# Shaping a nanobody against restriction endonuclease subunit S

Our starting design is a nanobody set against restriction endonuclease subunit S from Fructilactobacillus, in a sequence that may represent one domain of that protein. All structures and outcomes here come from computation, and none has been measured in the laboratory.

Target sequence: MELNEEKTDLFPEIRFHDFSENWQRQKLNDVTINLDKLRVPITKNRRRAGDTPYYGANGIQDYVTGFTHKGKLILIAEDGASDLNDYPIQLVTGKIWVNNHAHILAPKEQIAHHSFIGNSLKNVDIKSYLTGAGRAKLNKGALEKIALTMPSFSEQEKIGTLFEKINQVITVKKRKLELLHPFKVLPHQWLSRTLIDCN

Starting nanobody: QVQLVESGGGLVQAGDSLRLSCAASGRTFSIFVMGWFRQAPGKERERVASIWSDDGDTDYADSVKGRFTISRDNAKRTLYLQMNTLKPEDTAVYYCAAFTRSGSAYWGQGTQVTVSS

Predicted complex (target, then binder):
């Protein structure tokens, strides 16, 4: 079985003008800070209602008073993922409460850009890192070994910022199209050509 | 590159107060959250209180809210935990922790707090 590593491009075919260096393979553990130790599970009957989103494996489960984490964070399901082929990954900013069913990562300052890392993880086959026969689990050891191909921080910033802007545009167009008729998601190829044209 | 040293633990009676201190040294400018954790015998380590460097935001475990206060003295590079109205269930080893933007978590060696009924 040939793995994704043999097919990973170290040079994107389409990139911002002033970047020429090879992208490097990095382990998630080397570019993020794991904040799982700050997690607090609480049962529904002990939760106090509030404005803070309470996260589990698949996203927001409730809104509570208080918080466990604050900042620009990436949540990845540990267990209980509802769809292993569309693995639950949340990019969040602000105050949140996280239970023990999602891993919490903060990008290392000046090494990993929040939007770049979060969107890159969505393209990783997380299913291949899972353990367990019944209830599949992404344990901390496997999480730490997830490989990403990454450019310099400044290139990550440009790519990540463009992702943020395009996601805003996609959201607006989806709302307009929902008022008129159903719509399809924009392809990755369109994003890559936009990056070239902007230089 | 951060060292944390706790002090102020001891044996006290229910209803008493104690103040724990955590002296931080080394490259402390990269710390973005500090906290107090505790571990009772046979139990998992649990968060007691946290304080965030950007604006001093705090949060507390429900079991200590209203009784414990976390604070920092930036000039002394010291984290405090004021523990009032102590109960026997507060008996634990208390740990200071610091999380840095460079990706390391640092822990102290712990200080014992024992509350007699």
């Amino acid at each position: 079985m040939e793995l994704n590593e043999e097919k990973t491009d170290l040079f994107p075919e389409i990139r911002f003008h002033d970047f020429s260096e090879n992208w490097q393979r990095q382990k998630l553990n080397d570019v993020t800070i794991n904040l799982d130790k700050l997690r607090v599970p609480i049962t529904k009957n002990r939760r106090r209602a509030g404005d803070t989103p309470y996260y589990g494996a698949n996203g927001i489960q409730d809104y509570v008073t208080g918080f466990t984490h604050k900042g620009k964070l990436i949540l990845i399901a540990e267990d209980g993922a509802s769809d292993l082929n569309d693995y639950p990954i949340q990019l969040v900013t602000g105050k949140i409460w996280v239970n023990n069913h999602a891993h919490i990562l903060a990008p290392k300052e000046q090494i990993a850009h929040h939007s770049f890392i979060g969107n890159s993880l969505k393209n990783v086959d997380i299913k291949s890192y899972l353990t367990g026969a019944g209830r599949a689990k992404l344990n901390k050891g496997a999480l730490e070994k997830i490989a990403l191909t990454m450019p310099s921080f400044s290139e990550q910033e440009k790519i990540g910022t463009l992702f943020e802007k395009i996601n805003q545009v996609i959201t607006v167009k989806k709302r307009k199209l929902e008022l008129l008729h159903p719509f399809k998601v924009l392809p990755h190829q369109w994003l890559s050509r936009t990056l070239i044209d902007c230089n | 590159q951060v060292q944390l040293v706790e002090s102020g633990g001891g044996l006290v009676q229910a209803g008493d107060s104690l103040r724990l201190s955590c002296a931080a040294s080394g490259r402390t400018f990269s710390i973005f959250v500090m906290g107090w954790f505790r571990q009772a015998p046979g139990k998992e380590r649990e968060r007691v209180a946290s304080i965030w460097s950007d604006d001093g935001d705090t949060d507390y475990a429900d079991s200590v809210k209203g009784r414990f206060t976390i604070s920092r003295d930036n000039a002394k590079r010291t984290l405090y935990l004021q523990m009032n109205t102590l109960k026997p269930e507060d008996t634990a080893v208390y740990y200071c922790a610091a999380f840095t933007r460079s990706g390391s978590a640092y822990w102290g060696q712990g200080t014992q707090v024992t509350v007699s009924s």

Residues are numbered sequentially along each chain, not by an antibody scheme. The nanobody's Phe32 in CDR1, Phe99 in CDR3, and framework residues Phe37 and Trp107 gather around the target's Leu35, Lys37 and Leu38. In CDR2, Trp52 lies against target Phe67, His69 and Lys70, while nearby aspartates pair with target Lys70 and Lys95. Arg101 in CDR3 reaches the target's Glu109.

## Step 1: Asp57Gly

Asp57 in CDR2 forms salt bridges with the target's Lys70 and Lys95. What happens if its side chain is removed?

Predicted affinity decreases, and the variant cannot be placed reliably on the target. Glycine offers the lysines no charge and makes the loop more flexible, and either could explain the loss. We keep the starting design.

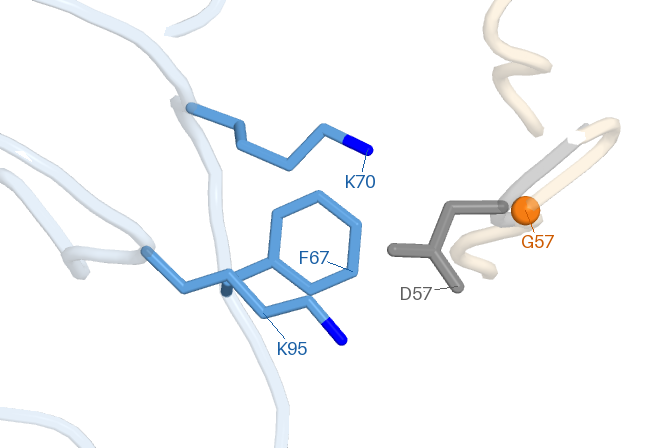
Asp57Gly laid onto the earlier pose near target Phe67, Lys70 and Lys95, with the old side chain gray, the new one orange and target residues blue. These views use one predicted model apiece and draw its polar contacts as dashes; a bond that most other predictions lack is treated as absent in the text.

## Step 2: Phe99Tyr

Phe99 in CDR3 rests against the target's Leu35 and Leu38. How does a hydroxyl on its ring fare beside these greasy neighbors?

The variant ranks far higher and becomes the best design so far. Tyr99 lies against Leu35, with no new hydrogen bond to explain the gain. Perhaps a ring with a polar tip suits a partly exposed position.

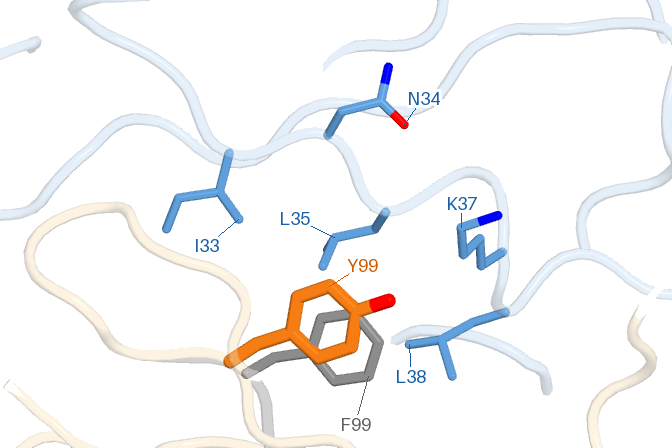
Phe99Tyr beside target Leu35, Lys37 and Leu38.

## Step 3: Val33Thr

Val33 in CDR1 now contacts the target's Leu38. Can threonine, nearly identical in shape, stand in for it?

Predicted affinity decreases sharply, and no dependable binding arrangement emerges. The replacement trades a methyl for a hydroxyl, which is probably costly to bury against a leucine. Valine stays.

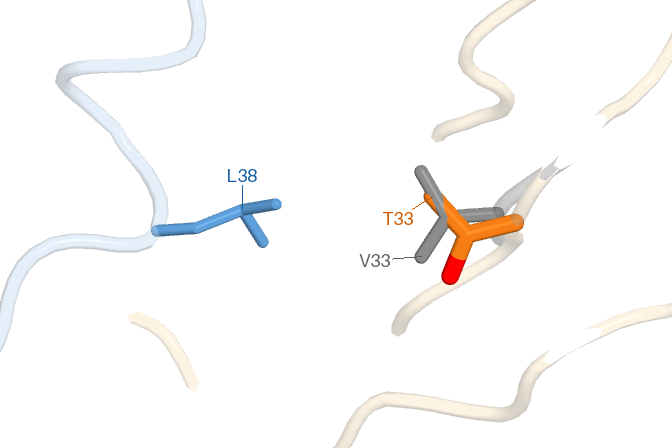
Val33Thr laid onto the earlier pose beside target Leu38.

## Step 4: Trp52Arg

Trp52 in CDR2 spans the target's Leu38, Phe67, His69 and Lys70. What does a long, positive side chain do here?

This design ranks far lower, with its position on the target uncertain. Arginine lacks the broad aromatic face and would bring positive charge close to Lys70, both plausible penalties. We retain tryptophan.

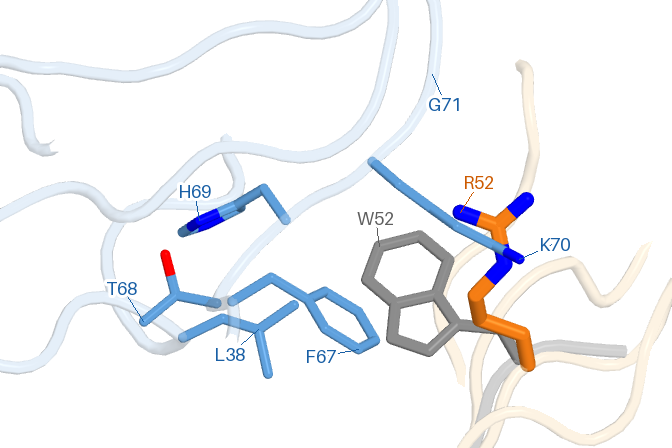
Trp52Arg laid onto the earlier pose near target Leu38, Phe67, His69 and Lys70.

## Step 5: Gly103Ile

Gly103 in CDR3 makes a hydrogen bond from its backbone to the target's Lys108. What follows from adding a branched side chain?

Predicted affinity decreases greatly, and the complex is no longer modelled with confidence. Isoleucine may crowd the loop or forbid a backbone shape that glycine adopts easily. The replacement is dropped.

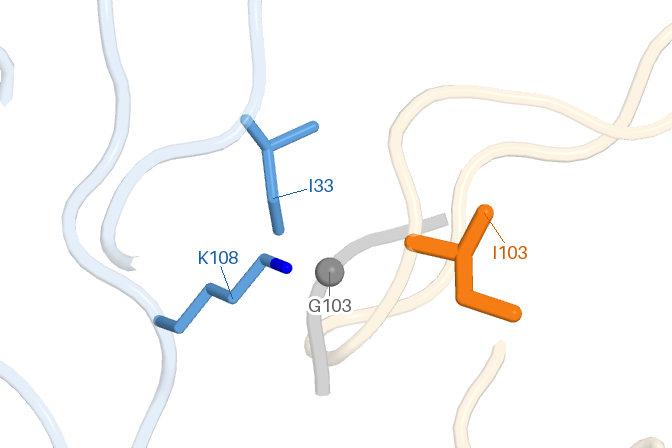
Gly103Ile near target Ile33 and Lys108.

## Step 6: Tyr99Leu

Tyr99 leans on the target's Leu35. Will a leucine serve as that residue's partner?

The variant ranks far below the best design so far and finds no reliable placement. Greasiness alone seems insufficient, perhaps because leucine lacks the reach and flat surface of a ring.

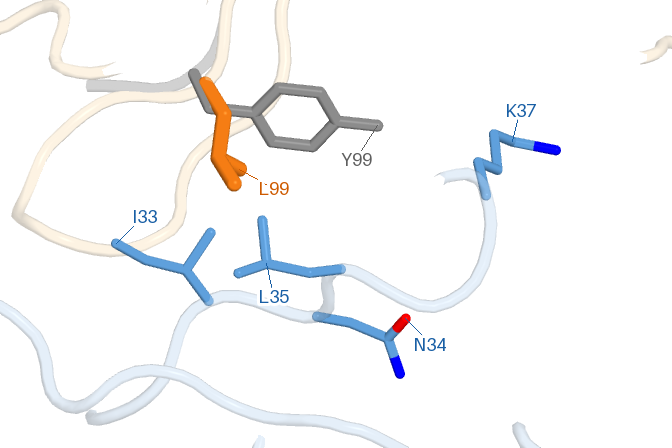
Tyr99Leu laid onto the earlier pose near target Ile33, Leu35 and Lys37.

## Step 7: Tyr99Gln

With Tyr99 still against target Leu35, what about glutamine, which has a polar tip but no ring?

Predicted affinity again decreases steeply, and the binding arrangement is uncertain. Taken with phenylalanine and leucine, this suggests that the position favors an aromatic ring and a polar end together. Tyrosine remains.

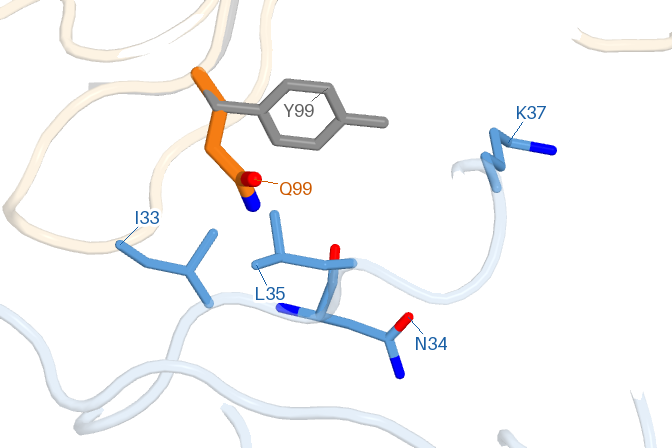
Tyr99Gln laid onto the earlier pose near target Ile33, Leu35 and Lys37.

## Step 8: Asp59Glu

Asp59 in CDR2 touches the target's Phe67. How much can one extra methylene matter when the charge is unchanged?

Here it brings a large increase in predicted affinity, and Glu59 is carried forward alongside Tyr99. The longer side chain meets target Gly66 as well as Phe67. It forms no salt bridge, so a closer fit along this target loop is the likelier reason.

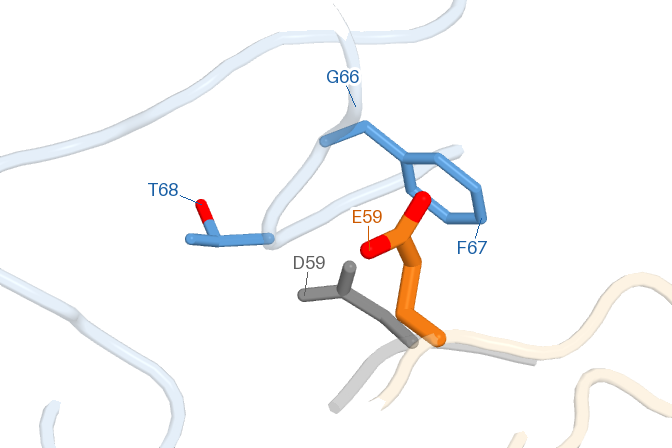
Asp59Glu beside target Gly66, Phe67 and Thr68.

## Step 9: Gly103Leu

In the best design so far, Gly103 only grazes the target's Ile33 and Lys108. How does leucine, branching farther from the backbone than isoleucine, behave here?

It ranks far lower. Leu103 makes the same faint contacts, and the nanobody shifts on the target. The added bulk seems to disturb the fit without gaining useful surface, so glycine stays.

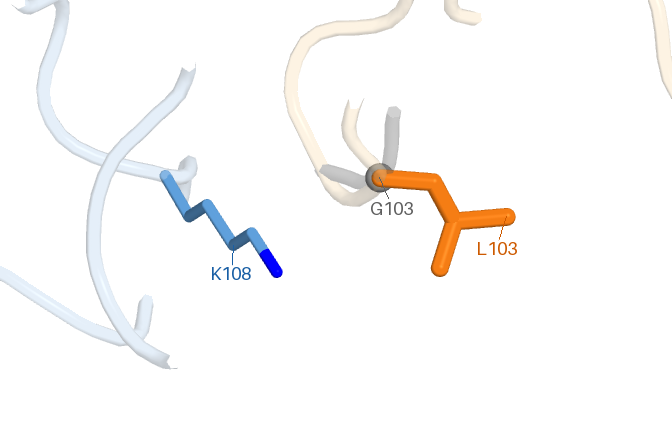
Gly103Leu near target Lys108.

## Step 10: Gly103Phe

Could a flat ring make more of Gly103's light contact with target Ile33 and Lys108?

Predicted affinity decreases heavily, and Phe103 still only brushes those residues. The shared result for isoleucine, leucine and phenylalanine suggests that the loop needs glycine's small size or backbone freedom, although no small substitute has been tried.

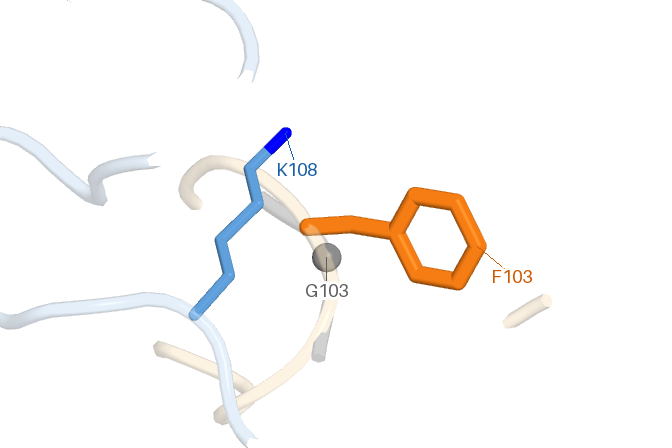
Gly103Phe near target Lys108.

## Step 11: Ser104Gly

Ser104, next along CDR3, has no consistent contact with the target. What comes of trimming it to glycine?

The design ranks higher, and Gly104 joins the replacements we keep. It makes only a glancing contact with target Ile33, too little to explain the gain. Extra backbone freedom may help the loop settle.

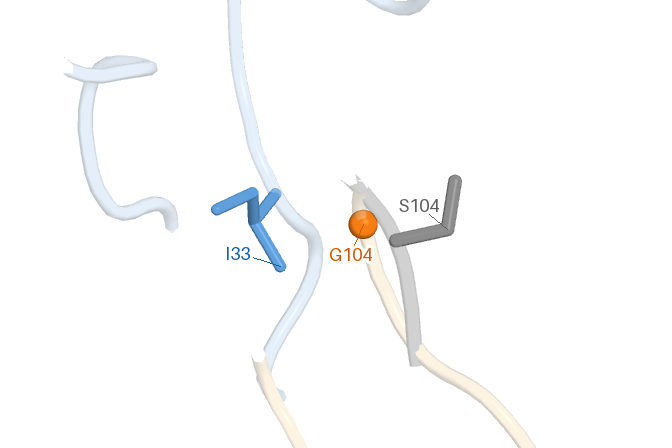
Ser104Gly near target Ile33.

## Step 12: Asp54Glu

Asp54 in CDR2 forms a salt bridge with the target's Lys70. What does lengthening this acid do?

Predicted affinity is essentially unchanged, although Glu54 has no lasting contact with the target. This salt bridge appears dispensable, possibly because the nanobody's Asp55 and Asp57 also serve Lys70. We stay with aspartate.

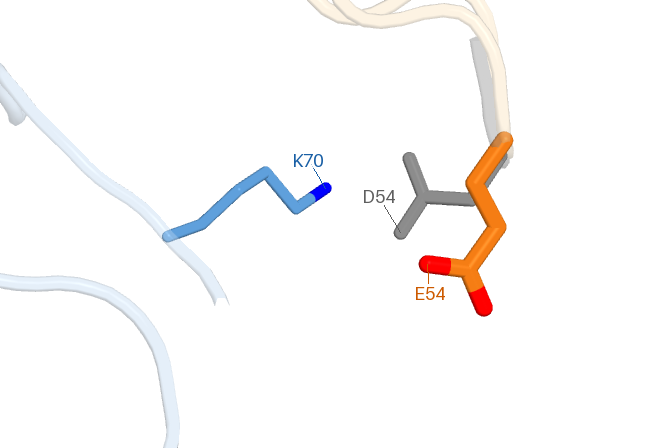
Asp54Glu near target Lys70.

## Step 13: Thr100Leu

Thr100 in CDR3 just skims the target's Ile33. Does a larger, greasier side chain change the picture?

The two designs rank about level. Leu100 skims Ile33 just as lightly, so it probably buries little extra surface. Threonine is retained.

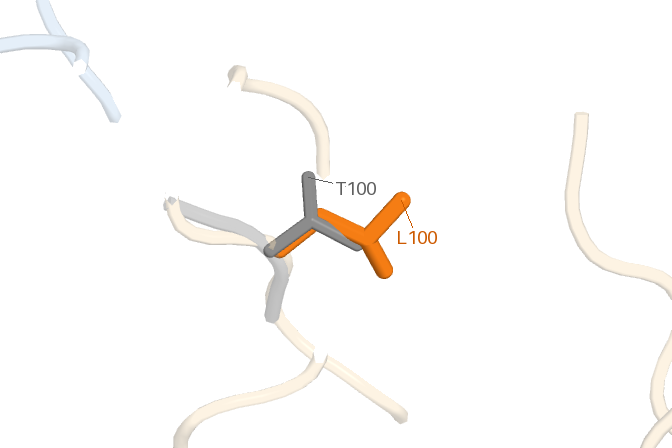
Thr100Leu, with no target residue close enough to be drawn.

## Step 14: Phe32Val

Phe32 in CDR1 sits against the target's Leu35. Can a smaller hydrophobic residue fill the role?

Predicted affinity decreases by a wide margin. Val32 makes no regular contact with the target, and framework Arg47 also loses its contact with target Val40. Valine is probably too short to reach Leu35, and the loss seems to spread across the interface. Phenylalanine stays.

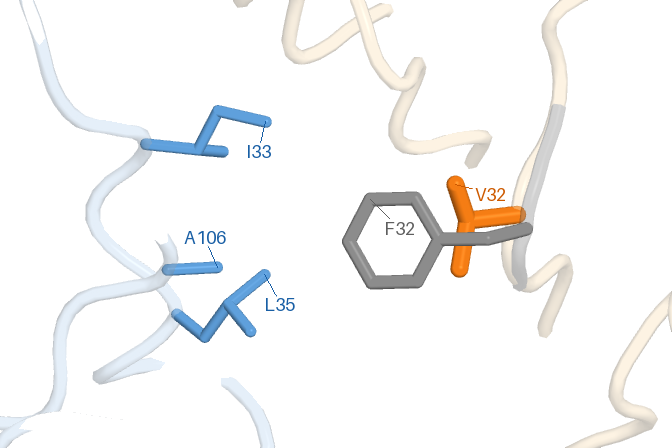
Phe32Val near target Ile33, Leu35 and Ala106.

## Step 15: Trp52Phe

Trp52 still covers the target's Leu38, Phe67, His69 and Lys70. What if it stays aromatic but becomes smaller?

The variant ranks lower and is set aside. Phe52 keeps Phe67 and Lys70 but lets go of Leu38 and His69. Elsewhere, the nanobody's Arg47 parts from target Val40, and its Glu59 from target Gly66. Phenylalanine costs less than arginine did, suggesting that an aromatic ring helps but tryptophan's full width fits best.

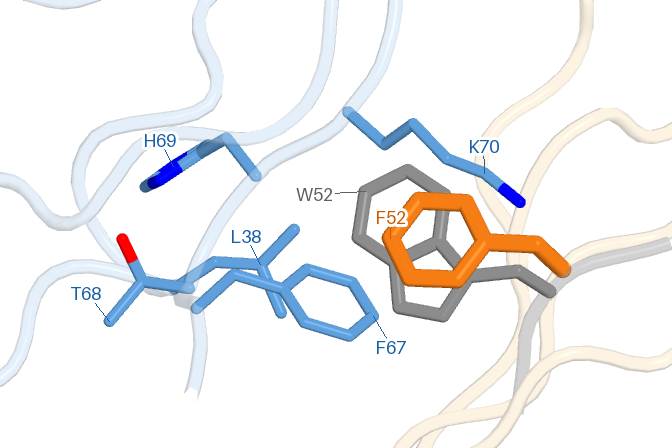
Trp52Phe among target Leu38, Phe67, His69 and Lys70.

## Step 16: Ser50Glu

Ser50 in CDR2 lies at the fringe of the target's Leu38. How does a longer, charged residue fare?

Predicted affinity hardly moves. Glu50 does settle against Leu38, but the nanobody's Arg47 loses its contact with that same leucine. The gain and loss may cancel, and we keep serine.

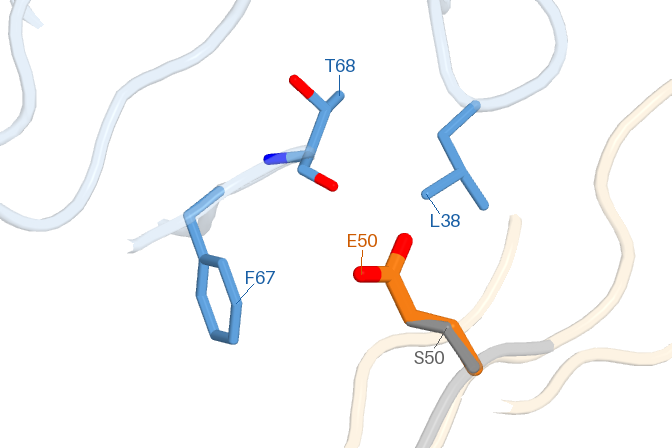
Ser50Glu near target Leu38, Phe67 and Thr68.

## Step 17: Ser102Arg

Ser102 in CDR3 lightly brushes the target's Ile33, Lys108 and Glu109. What does arginine make of this mixture of charges?

The ranking stays about the same, so serine remains. Arg102 lies along Glu109 and hydrogen-bonds to its backbone. The cost of restraining a flexible side chain, or the nearby positive charge of Lys108, may offset these contacts.

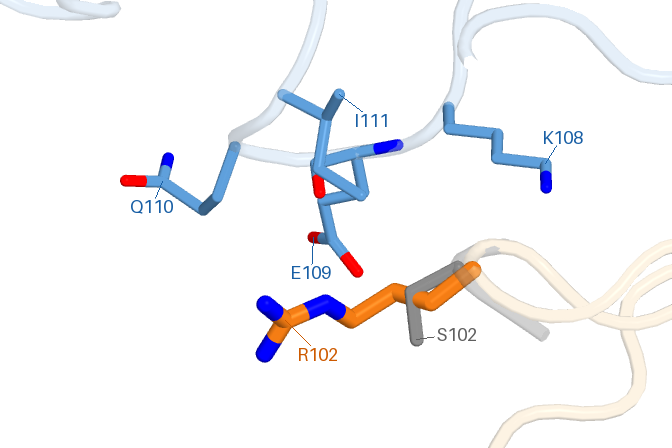
Ser102Arg near target Lys108, Glu109, Gln110 and Ile111.

## The resulting design

The best design overall carries Asp59Glu + Phe99Tyr + Ser104Gly. It ranks far higher than the start, and its interface is predicted with confidence.

Final nanobody: QVQLVESGGGLVQAGDSLRLSCAASGRTFSIFVMGWFRQAPGKERERVASIWSDDGDTEYADSVKGRFTISRDNAKRTLYLQMNTLKPEDTAVYYCAAYTRSGGAYWGQGTQVTVSS

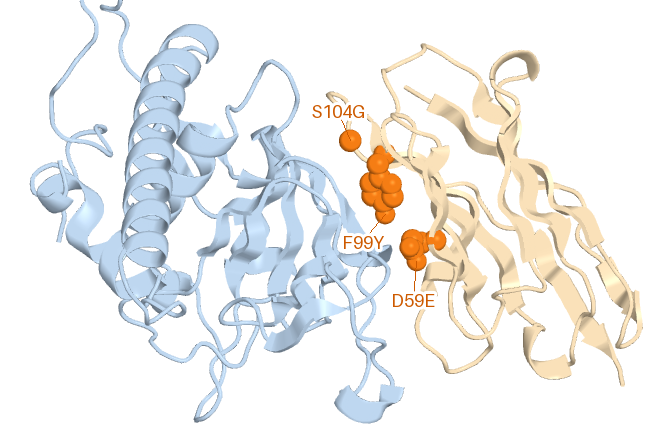
The whole final complex, with the target pale blue, the nanobody pale orange and the side chains that differ from the start as orange spheres.

## What does this target want from a binder?

The predictions favor aromatic and hydrophobic cover for the target's Leu35 and Leu38. On the nanobody, that means phenylalanine at 32, valine at 33 and tyrosine at 99, which meets both leucines in the final model. Framework Phe37, Arg47 and Trp107 extend the contact over target Lys37, Leu38 and Val40, though none of these was varied.

Around the target's Phe67 and Lys70, the predictions favor tryptophan at nanobody position 52, glutamate at 59 to reach target Gly66, and aspartate at 57 facing target Lys70 and Lys95. In CDR3, glycine is preferred at both 103 and 104.

The changes to avoid, by these predictions, are shrinking the rings at 32, 52 or 99, putting a hydroxyl at 33 or arginine at 52, stripping the side chain from 57, and adding hydrophobic bulk at 103. The replacements tried at 50, 54, 100 and 102 make little difference, so a contact gained or lost in a model need not change predicted affinity.